Engineer: The target is UPF0102 protein BR63_06075 from Bacillota: MDRKRMGQVAEEAAVHYLKHQGYQILERNYRSPLGEIDIIAEDRNTLVFIEVRSRQGTRFGLPQETVNWAKQQKVKRIATHYLKTKNAWKKACRFDVVGILFNEEGEVKSLELIRDAF

The starting binder is an antibody Fv: VH: EVQLVQSGAEVKKPGASVKVSCKASGYTFTDHYMHWVRQAPGQGLEWIGGINPKRGRTKYRQKFQGRVTMTADTSTSTVYMELSSLRSEDTAVYYCARDKPDAAPYLLGRALDVWGQGTLVTVSS VL: DVQVTQSPSSLSASVGDRVTITCRSSQSTGKIIRFVTISWYLHKPGKAPQLLIYEDTNRASGVPDRFSGSGSGTDFTLTISSLQPEDFATYYCMQSWDGSLTFGQGTKVEIK

Computed backbone of the complex, before any changes:
């Protein structure tokens, strides 16, 4: 499975399982002049900006890696743009990470949600 | 009509091997993983392992690693499970079971939707 | 590796009772939530197991609507809203992780 296909499958899996956790999906692949956010959702009364990370491998690796500092700041700036555009400054907001591992067959092996990751 | 038909009962002595077959029909054989599950007398269900018949890739429960071999013959739509170095505690009914086709989120939604009739394997002196 | 704990191990009930069986995965660690899904099976002596529920809440084809699945994260529930005579059986939950499948130890539902 190529990397682009894997990213698409990862996002689809993330959406499916976020709904199982009670998230309401508001946007997928939100685009702004500042960049993109993979998923924007609501968890009860909290607006959640979600980065989906995936890897494939025969190597042992837990999705305990956080999004690096540069990406975190970029996501925060894009989130600010979203808040202005939607006039939603008063909502509590949070940044979550979904980590996905694929097996050699290209199937989702595990999926973990890290709430309030940054 | 989707069916899994298993080979008949076996009686074996300790230390022997047994090979159980599971013939599939009514669906595209290579589109579904096949699993083996057993139940010993008075015990619950125990997963042994699974095979992707398209690629022949297997995954076994660690407890059985080194004693179990699963193979698939796509020309006959048949999977096989061979268990070696049999012990009395291997006495059980052995089932093959088809993994449900993935409609959406892939591996995490696994379910065994069609089961074979079971094969009793008795290991006794 | 993964533990799946099913509760209770057995129960006695009458026809018409509401029955609840729970299944717990051991994979949650505070801030990190591991997403798993559960399937549920009915098993009677002398017969092959039968799939009841897949992906936590979806009834398999032909399964009566008195069977429902619920839950998320690490805690999952099978509910039988009004127990029927044919429902006296042993019930198993099953979870997949890392390509491996794990059954709960089973819940025997007996006539009171």
């Amino acid at each position: 499975m190529d990397r682009k296909r894997m990213g698409q499958v990862a996002e689809e899996a993330a959406v499916h399982y976020l709904k199982h956790q009670g998230y309401q999906i508001l946007e997928r692949n939100y685009r702004s002049p500042l960049g993109e956010i993979d998923i924007i959702a609501e968890d009860r009364n909290t607006l959640v900006f979600i980065e989906v990370r995936s890897r494939q491998g025969t190597r042992f690796g837990l999705p305990q890696e956080t999004v690096n500092w540069a990406k975190q700041q970029k996501v925060k700036r894009i989130a600010t743009h979203y808040l202005k555009t939607k006039n939603a400054w008063k909502k509590a907001c949070r940044f979550d990470v979904v980590g996905i591992l694929f097996n050699e067959e290209g199937e989702v092996k595990s999926l973990e949600l890290i709430r309030d990751a940054f | 009509e989707v069916q899994l038909v298993q080979s008949g009962a076996e009686v074996k002595k300790p230390g022997a091997s047994v090979k159980v077959s599971c013939k599939a029909s009514g669906y595209t054989f290579t589109d579904h993983y096949m699993h083996w599950v057993r139940q010993a007398p008075g015990q619950g269900l125990e997963w042994i392992g699974g095979i992707n018949p398209k690629r022949g890739r297997t995954k076994y429960r660690q407890k059985f690693q080194g004693r179990v071999t699963m193979t698939a013959d796509t020309s006959t739509s048949t999977v096989y499970m061979e268990l070696s170095s049999l012990r009395s505690e291997d006495t059980a009914v052995y089932y093959c079971a088809r993994d449900k086709p993935d409609a959406a989120p892939y591996l995490l939604g696994r379910a065994l939707d069609v089961w074979g009739q079971g094969t009793l394997v008795t290991v006794s002196s | 590796d993964v533990q799946v704990t099913q509760s209770p191990s057995s129960l006695s009930a009458s026809v018409g009772d509401r029955v609840t069986i729970t299944c717990r995965s051991s994979q949650s660690t505070g801030k990190i939530i591991r997403f798993v899904t559960i399937s549920w099976y009915l098993h009677k002596p002398g017969k092959a197991p039968q799939l009841l529920i897949y992906e936590d809440t979806n009834r398999a084809s032909g399964v009566p609507d008195r069977f429902s699945g619920s839950g998320s994260g690490t805690d999952f529930t099978l509910t039988i809203s009004s127990l029927q005579p044919e429902d006296f059986a042993t019930y198993y939950c099953m979870q997949s992780w890392d390509g491996s499948l794990t059954f709960g130890q089973g819940t025997k539902v007996e006539i009171k």

How does it sit?

Analyst: All structures and outcomes here come from computation, with nothing measured at the bench. H: and L: mark the binder's heavy and light chains, each numbered sequentially, and unprefixed residues are the target's.

CDR-L1 runs along a target strand and the loop after it, with L:Phe35, L:Ile33 and L:Lys31 making backbone hydrogen bonds to Leu111, Leu113 and Arg115. L:Arg34 forms a salt bridge with Glu112, as does L:Asp98 of CDR-L3 with Lys109. In CDR-H3, H:Leu108 lies between that strand and Tyr17 on a helix. H:Arg57 and H:Arg110 pair with an acidic loop carrying Glu104, Glu105 and Glu107.

Engineer: If we make H:Y106F, do we lose affinity?

Analyst: No, predicted affinity is kept. This CDR-H3 tyrosine rests against Ala13 on the helix, and phenylalanine does the same, so the hydroxyl seems dispensable. Elsewhere, L:Trp97 picks up contact with Leu111. With no clear gain, the starting sequence remains the working design.

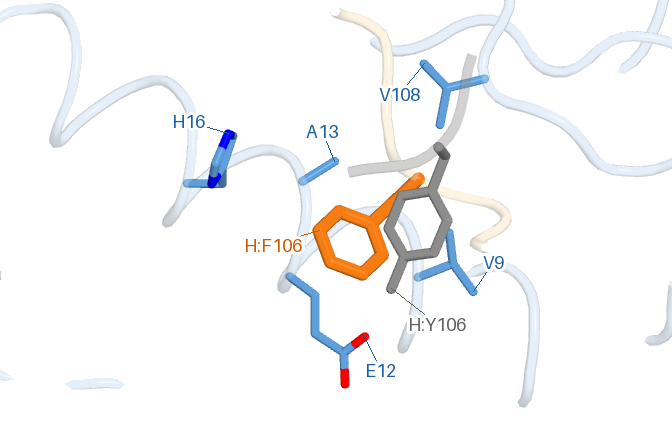
H:Y106F near Glu12, Ala13 and His16, with the old side chain gray, the new one orange and target residues blue. These views use one predicted model apiece and draw its polar contacts as dashes; the text follows the consensus of the predictions, so the two can differ.

Engineer: Rate H:L108S: helps, hurts, or neutral?

Analyst: Hurts, and badly, in the prediction. Leucine nestles among Tyr17, Val108, Ser110 and Leu111, whereas the serine candidate cannot be placed reliably on the target. A small polar side chain probably leaves this largely hydrophobic patch unfilled. Leucine stays.

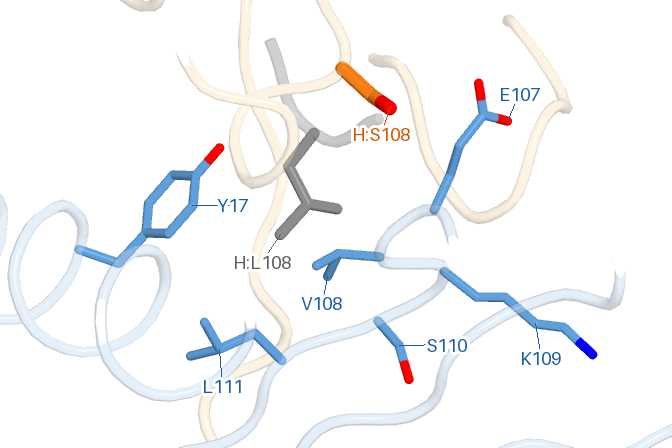
H:L108S laid onto the earlier design's pose, near Tyr17, Val108, Ser110 and Leu111.

Engineer: Should H:L108P with L:K31F go into the affinity-maturation round?

Analyst: No; the pair is predicted to undermine binding severely. Beforehand, H:Leu108 fills its patch, and L:Lys31 hydrogen-bonds to the backbone of Arg115 and Asp116. Afterwards there is no trustworthy pose to inspect. Proline may distort CDR-H3, and phenylalanine lacks lysine's polar tip, but I can't divide the blame.

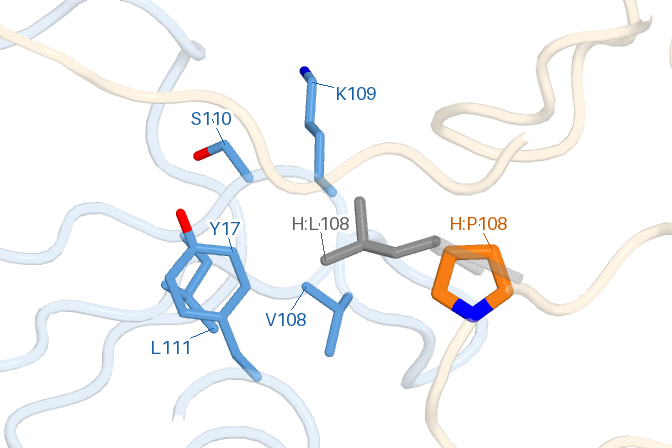
H:L108P with Tyr17, Val108, Ser110 and Leu111.

Engineer: Would H:L107K tighten or loosen the grip on the target?

Analyst: Tighten it, as modelled. This CDR-H3 leucine has no steady target contact, and lysine only grazes His16 and Tyr17, while L:Asp56 loses its hydrogen bond and packing with His20. Those contacts don't explain the gain, though lysine may suit a partly exposed edge better. H:L107K joins the working design.

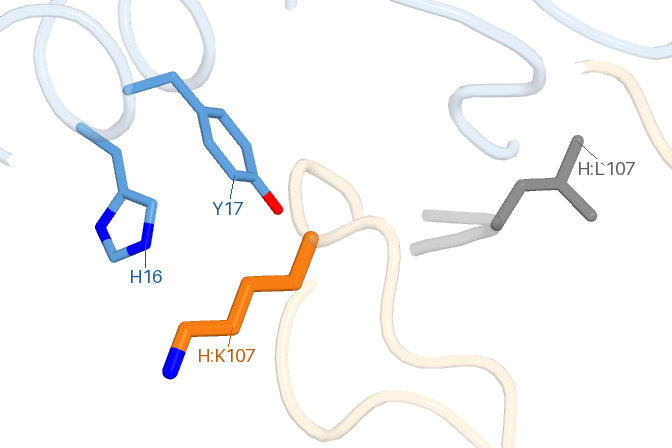
H:L107K beside His16 and Tyr17, with the old binder laid onto the new pose.

Engineer: I'd welcome your opinion on whether H:P105F with H:K107W pushes affinity up or down.

Analyst: Down, by a large predicted margin. In the working design, H:Pro105 leans on Val9 and H:Lys107 skims the same helix. With both replaced, no convincing complex emerges. The bulky rings may crowd the helix, or the loop may need its proline. Neither edit is kept.

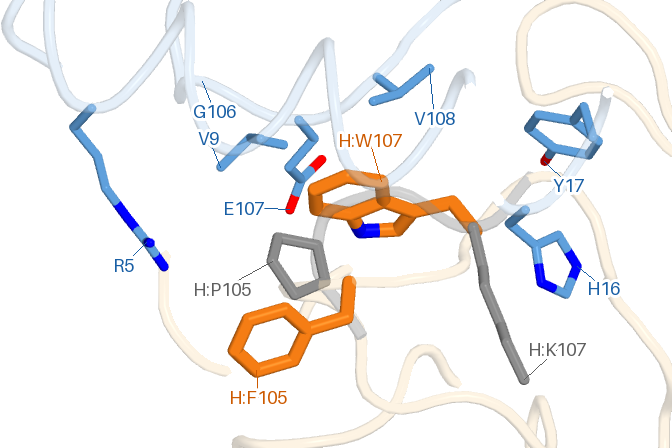
H:P105F and H:K107W near Val9, His16 and Tyr17.

Engineer: What's the binding outcome of H:R55L with L:F35Y?

Analyst: A predicted reduction. In CDR-H2, leucine still touches Glu105 but gives up arginine's salt bridge to it. L:Tyr35 keeps phenylalanine's backbone bond and its packing against Tyr17, Gln21, Leu111 and Leu113, and adds a hydrogen bond to Gln21. The lost charge pair is a plausible cause, but burying a hydroxyl could also cost something. Both edits are dropped.

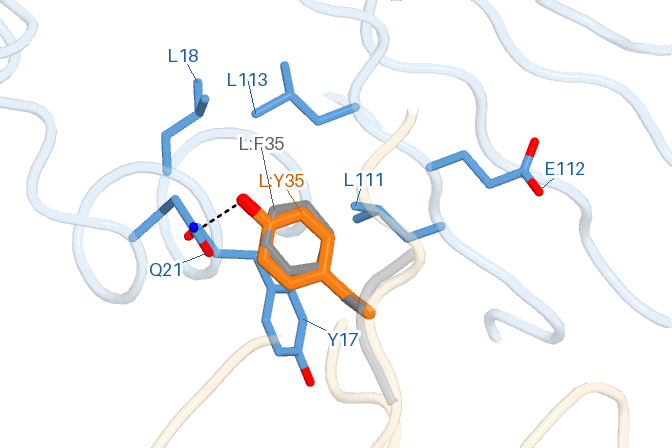
L:F35Y among Tyr17, Gln21, Leu111 and Leu113.

Engineer: If we make H:P53L and H:A103S, do we lose affinity?

Analyst: No, we are predicted to gain it. These positions, in CDR-H2 and CDR-H3 respectively, have no lasting target contact before or after. Nearby, H:Arg55 gains packing and a salt bridge with Glu104, although H:Asp102 now sits close to the similarly charged Glu107. I infer an indirect effect on loop shape, without being able to credit either edit alone. Both enter the working design.

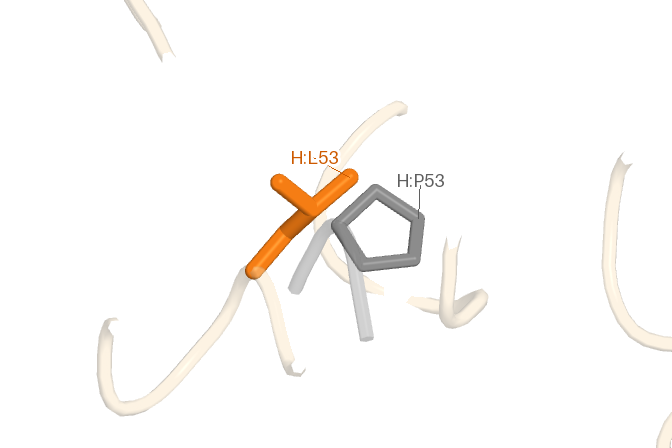
H:P53L, with no target residue close enough to be drawn.

Engineer: Rate H:D102P: helps, hurts, or neutral?

Analyst: Helps, by the prediction. Aspartate puts a negative charge beside Glu107, whereas proline is neutral and rests against that residue. Relief of repulsion is the likely reason, and a stiffer CDR-H3 may contribute. The edit is carried forward.

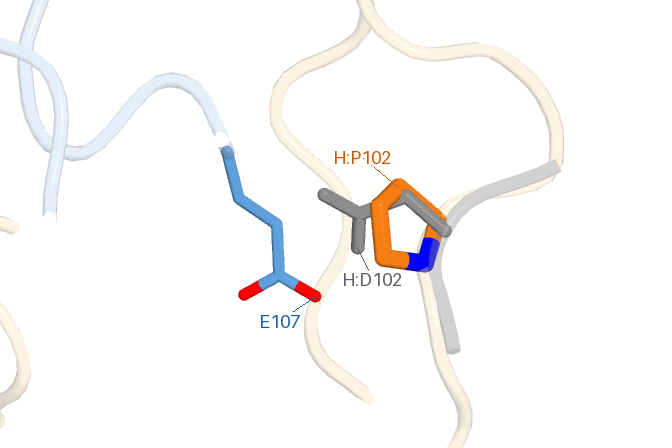
H:D102P beside Glu107.

Engineer: Should L:I32Y with L:I33H go into the maturation round?

Analyst: No; together they are expected to weaken binding. L:Tyr32 keeps isoleucine's contact with Ile114 and adds Glu112. L:His33 retains the backbone bond to Leu113 and hydrogen-bonds to Gln21, but loses isoleucine's packing against Leu113 and Arg115. The new polar contact may not repay that loss, though the two edits aren't separated here. Both isoleucines stay.

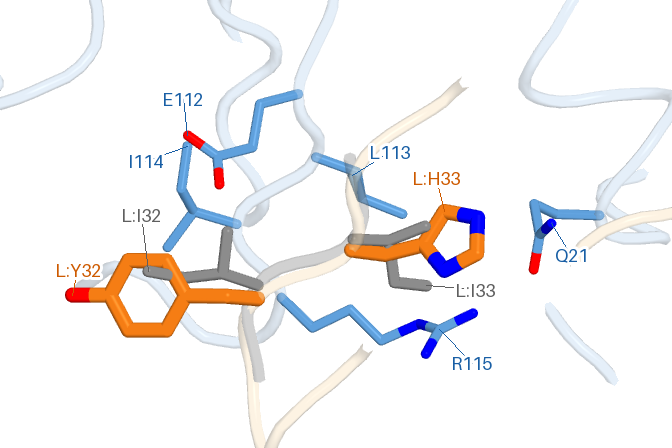
L:I32Y and L:I33H with Gln21 and the stretch from Glu112 to Arg115.

Engineer: Would L:K31Y tighten or loosen the grip?

Analyst: Loosen it greatly, as modelled. Lysine ties this end of CDR-L1 to the backbone of Arg115 and Asp116. Tyrosine instead lies against Leu101, Lys109 and Ser110, and L:Ile32 lets go of Ile114. L:Asp98 gains packing with Lys109, but that apparently cannot replace the lost anchor. We keep lysine.

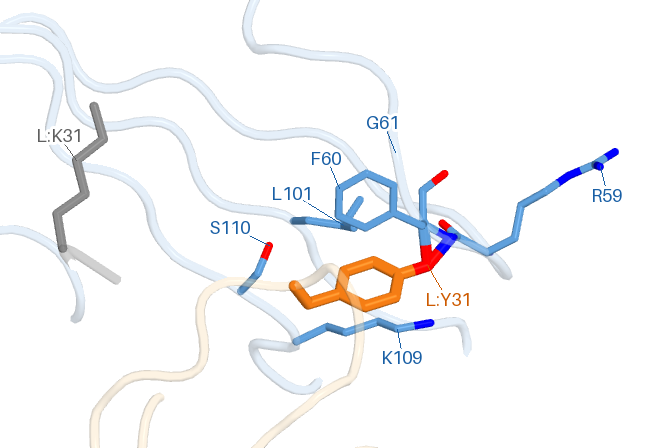
L:K31Y near Leu101, Lys109 and Ser110, with the old binder laid onto the new pose.

Engineer: In your opinion, does L:R34N push affinity up or down?

Analyst: Sharply down, in the prediction. Arginine lies along Glu112 and forms a salt bridge with it. With asparagine the binder shifts, and this residue hydrogen-bonds to His16 and His20 instead. L:Lys31 moves onto Tyr17, Leu111 and Glu112, while H:Leu108 loses Tyr17 and Ser110. The salt bridge probably helps hold CDR-L1 in register, so arginine stays.

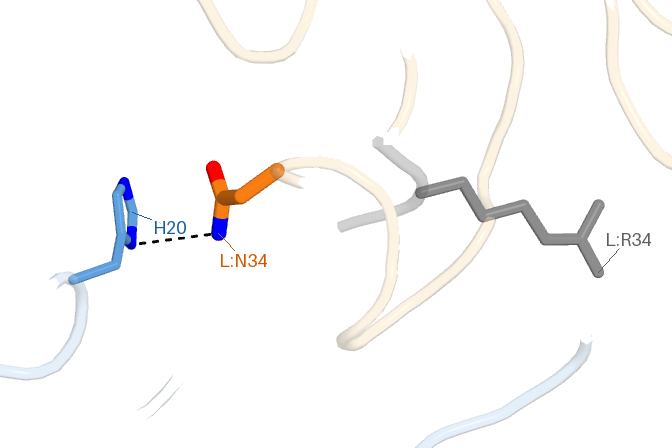
L:R34N beside His20, with the old binder laid onto the new pose.

Engineer: What's the binding outcome of H:K107G?

Analyst: A computed reduction. Lysine brushes His16, Tyr17 and Val108; glycine keeps only faint contact with the latter two, and L:Asp98 gains packing with Lys109. Such small changes explain little. Glycine may make the loop too flexible next to H:Leu108. The working design retains lysine.

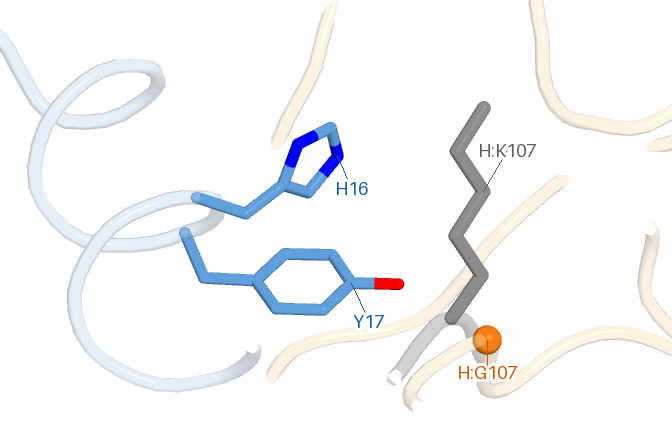
H:K107G near His16 and Tyr17.

Engineer: If we make H:L108T, do we lose affinity?

Analyst: Yes, predicted affinity falls steeply. In the working design, leucine contacts Tyr17, Val108 and Ser110, and its backbone hydrogen-bonds to Tyr17. Threonine offers just a hydrogen bond to the backbone of Val108. The binder moves, picking up contacts such as L:Ile32 with Phe60, but losing L:Lys31's bonds to Arg115 and Asp116. Like serine, threonine seems too short and polar for this patch, and the candidate is set aside.

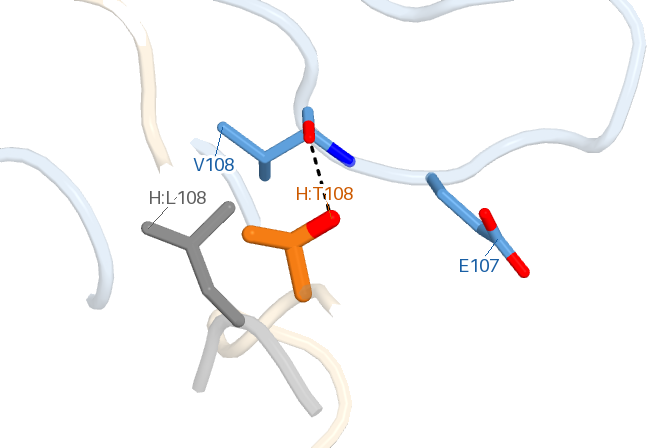
H:L108T near Glu107 and Val108, with the old binder laid onto the new pose.

Engineer: Rate L:I33Y: helps, hurts, or neutral?

Analyst: Hurts, with a large predicted loss. Isoleucine fits against Gln21, Leu113 and Arg115 while its backbone pairs with Leu113. The tyrosine candidate has no dependable placement. I suspect the ring is too large for that space, which would also fit the poorer result of the pair containing histidine. Isoleucine stays.

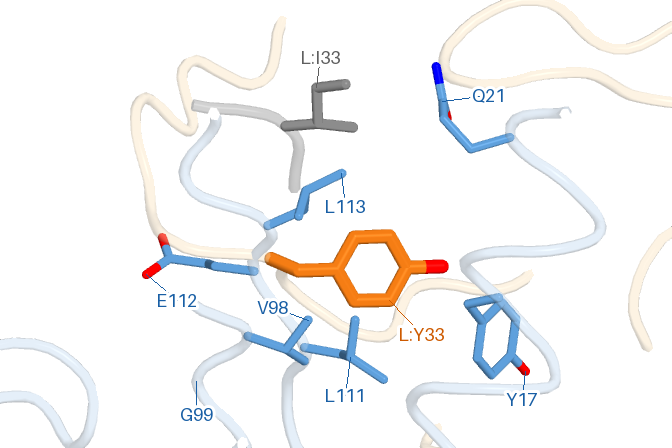
L:I33Y laid onto the earlier design's pose, near Tyr17, Gln21 and Leu113.

Engineer: Which design comes out best overall?

Analyst: The one carrying H:P53L, H:D102P, H:A103S and H:L107K. Its interface is modelled with confidence, and it is predicted to bind far better than the starting design.

Its sequence is: VH: EVQLVQSGAEVKKPGASVKVSCKASGYTFTDHYMHWVRQAPGQGLEWIGGINLKRGRTKYRQKFQGRVTMTADTSTSTVYMELSSLRSEDTAVYYCARDKPPSAPYKLGRALDVWGQGTLVTVSS VL: DVQVTQSPSSLSASVGDRVTITCRSSQSTGKIIRFVTISWYLHKPGKAPQLLIYEDTNRASGVPDRFSGSGSGTDFTLTISSLQPEDFATYYCMQSWDGSLTFGQGTKVEIK

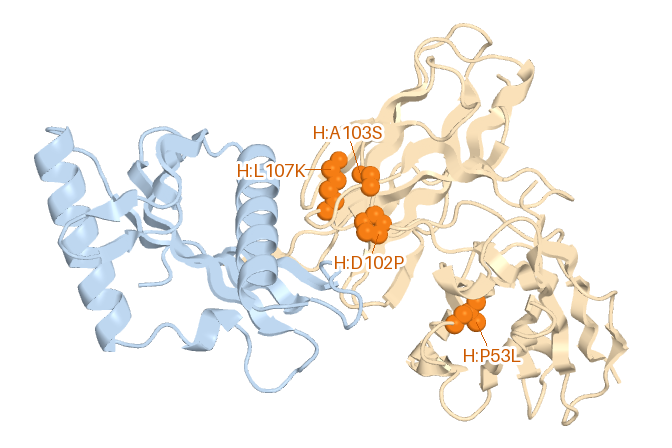
The whole final complex, with the target pale blue, the binder pale orange and side chains that differ from the start as orange spheres.

Engineer: So what does this target want from a binder?

Analyst: The predictions favor a CDR-L1 paired with the target backbone from Leu111 to Arg115. That goes with lysine at L:31, a compact hydrophobic isoleucine at L:33 and arginine at L:34 to meet Glu112. L:Ile32 and L:Phe35 add packing, though their replacements appear only in pairs.

In CDR-H3, they favor leucine at H:108 against Tyr17 and Val108, lysine over leucine or glycine at H:107, and proline over aspartate at H:102. Either tyrosine or phenylalanine serves at H:106. The acidic loop appears well matched by H:Arg55 and H:Arg57, and H:Leu53 with H:Ser103 is favored as a pair.

They argue against small polar residues at H:108, tyrosine at L:31 or L:33, giving up the salt bridge at L:34, and negative charge beside Glu107. An added hydrogen bond is no assurance of better predicted binding when existing packing or charge pairing is lost with it.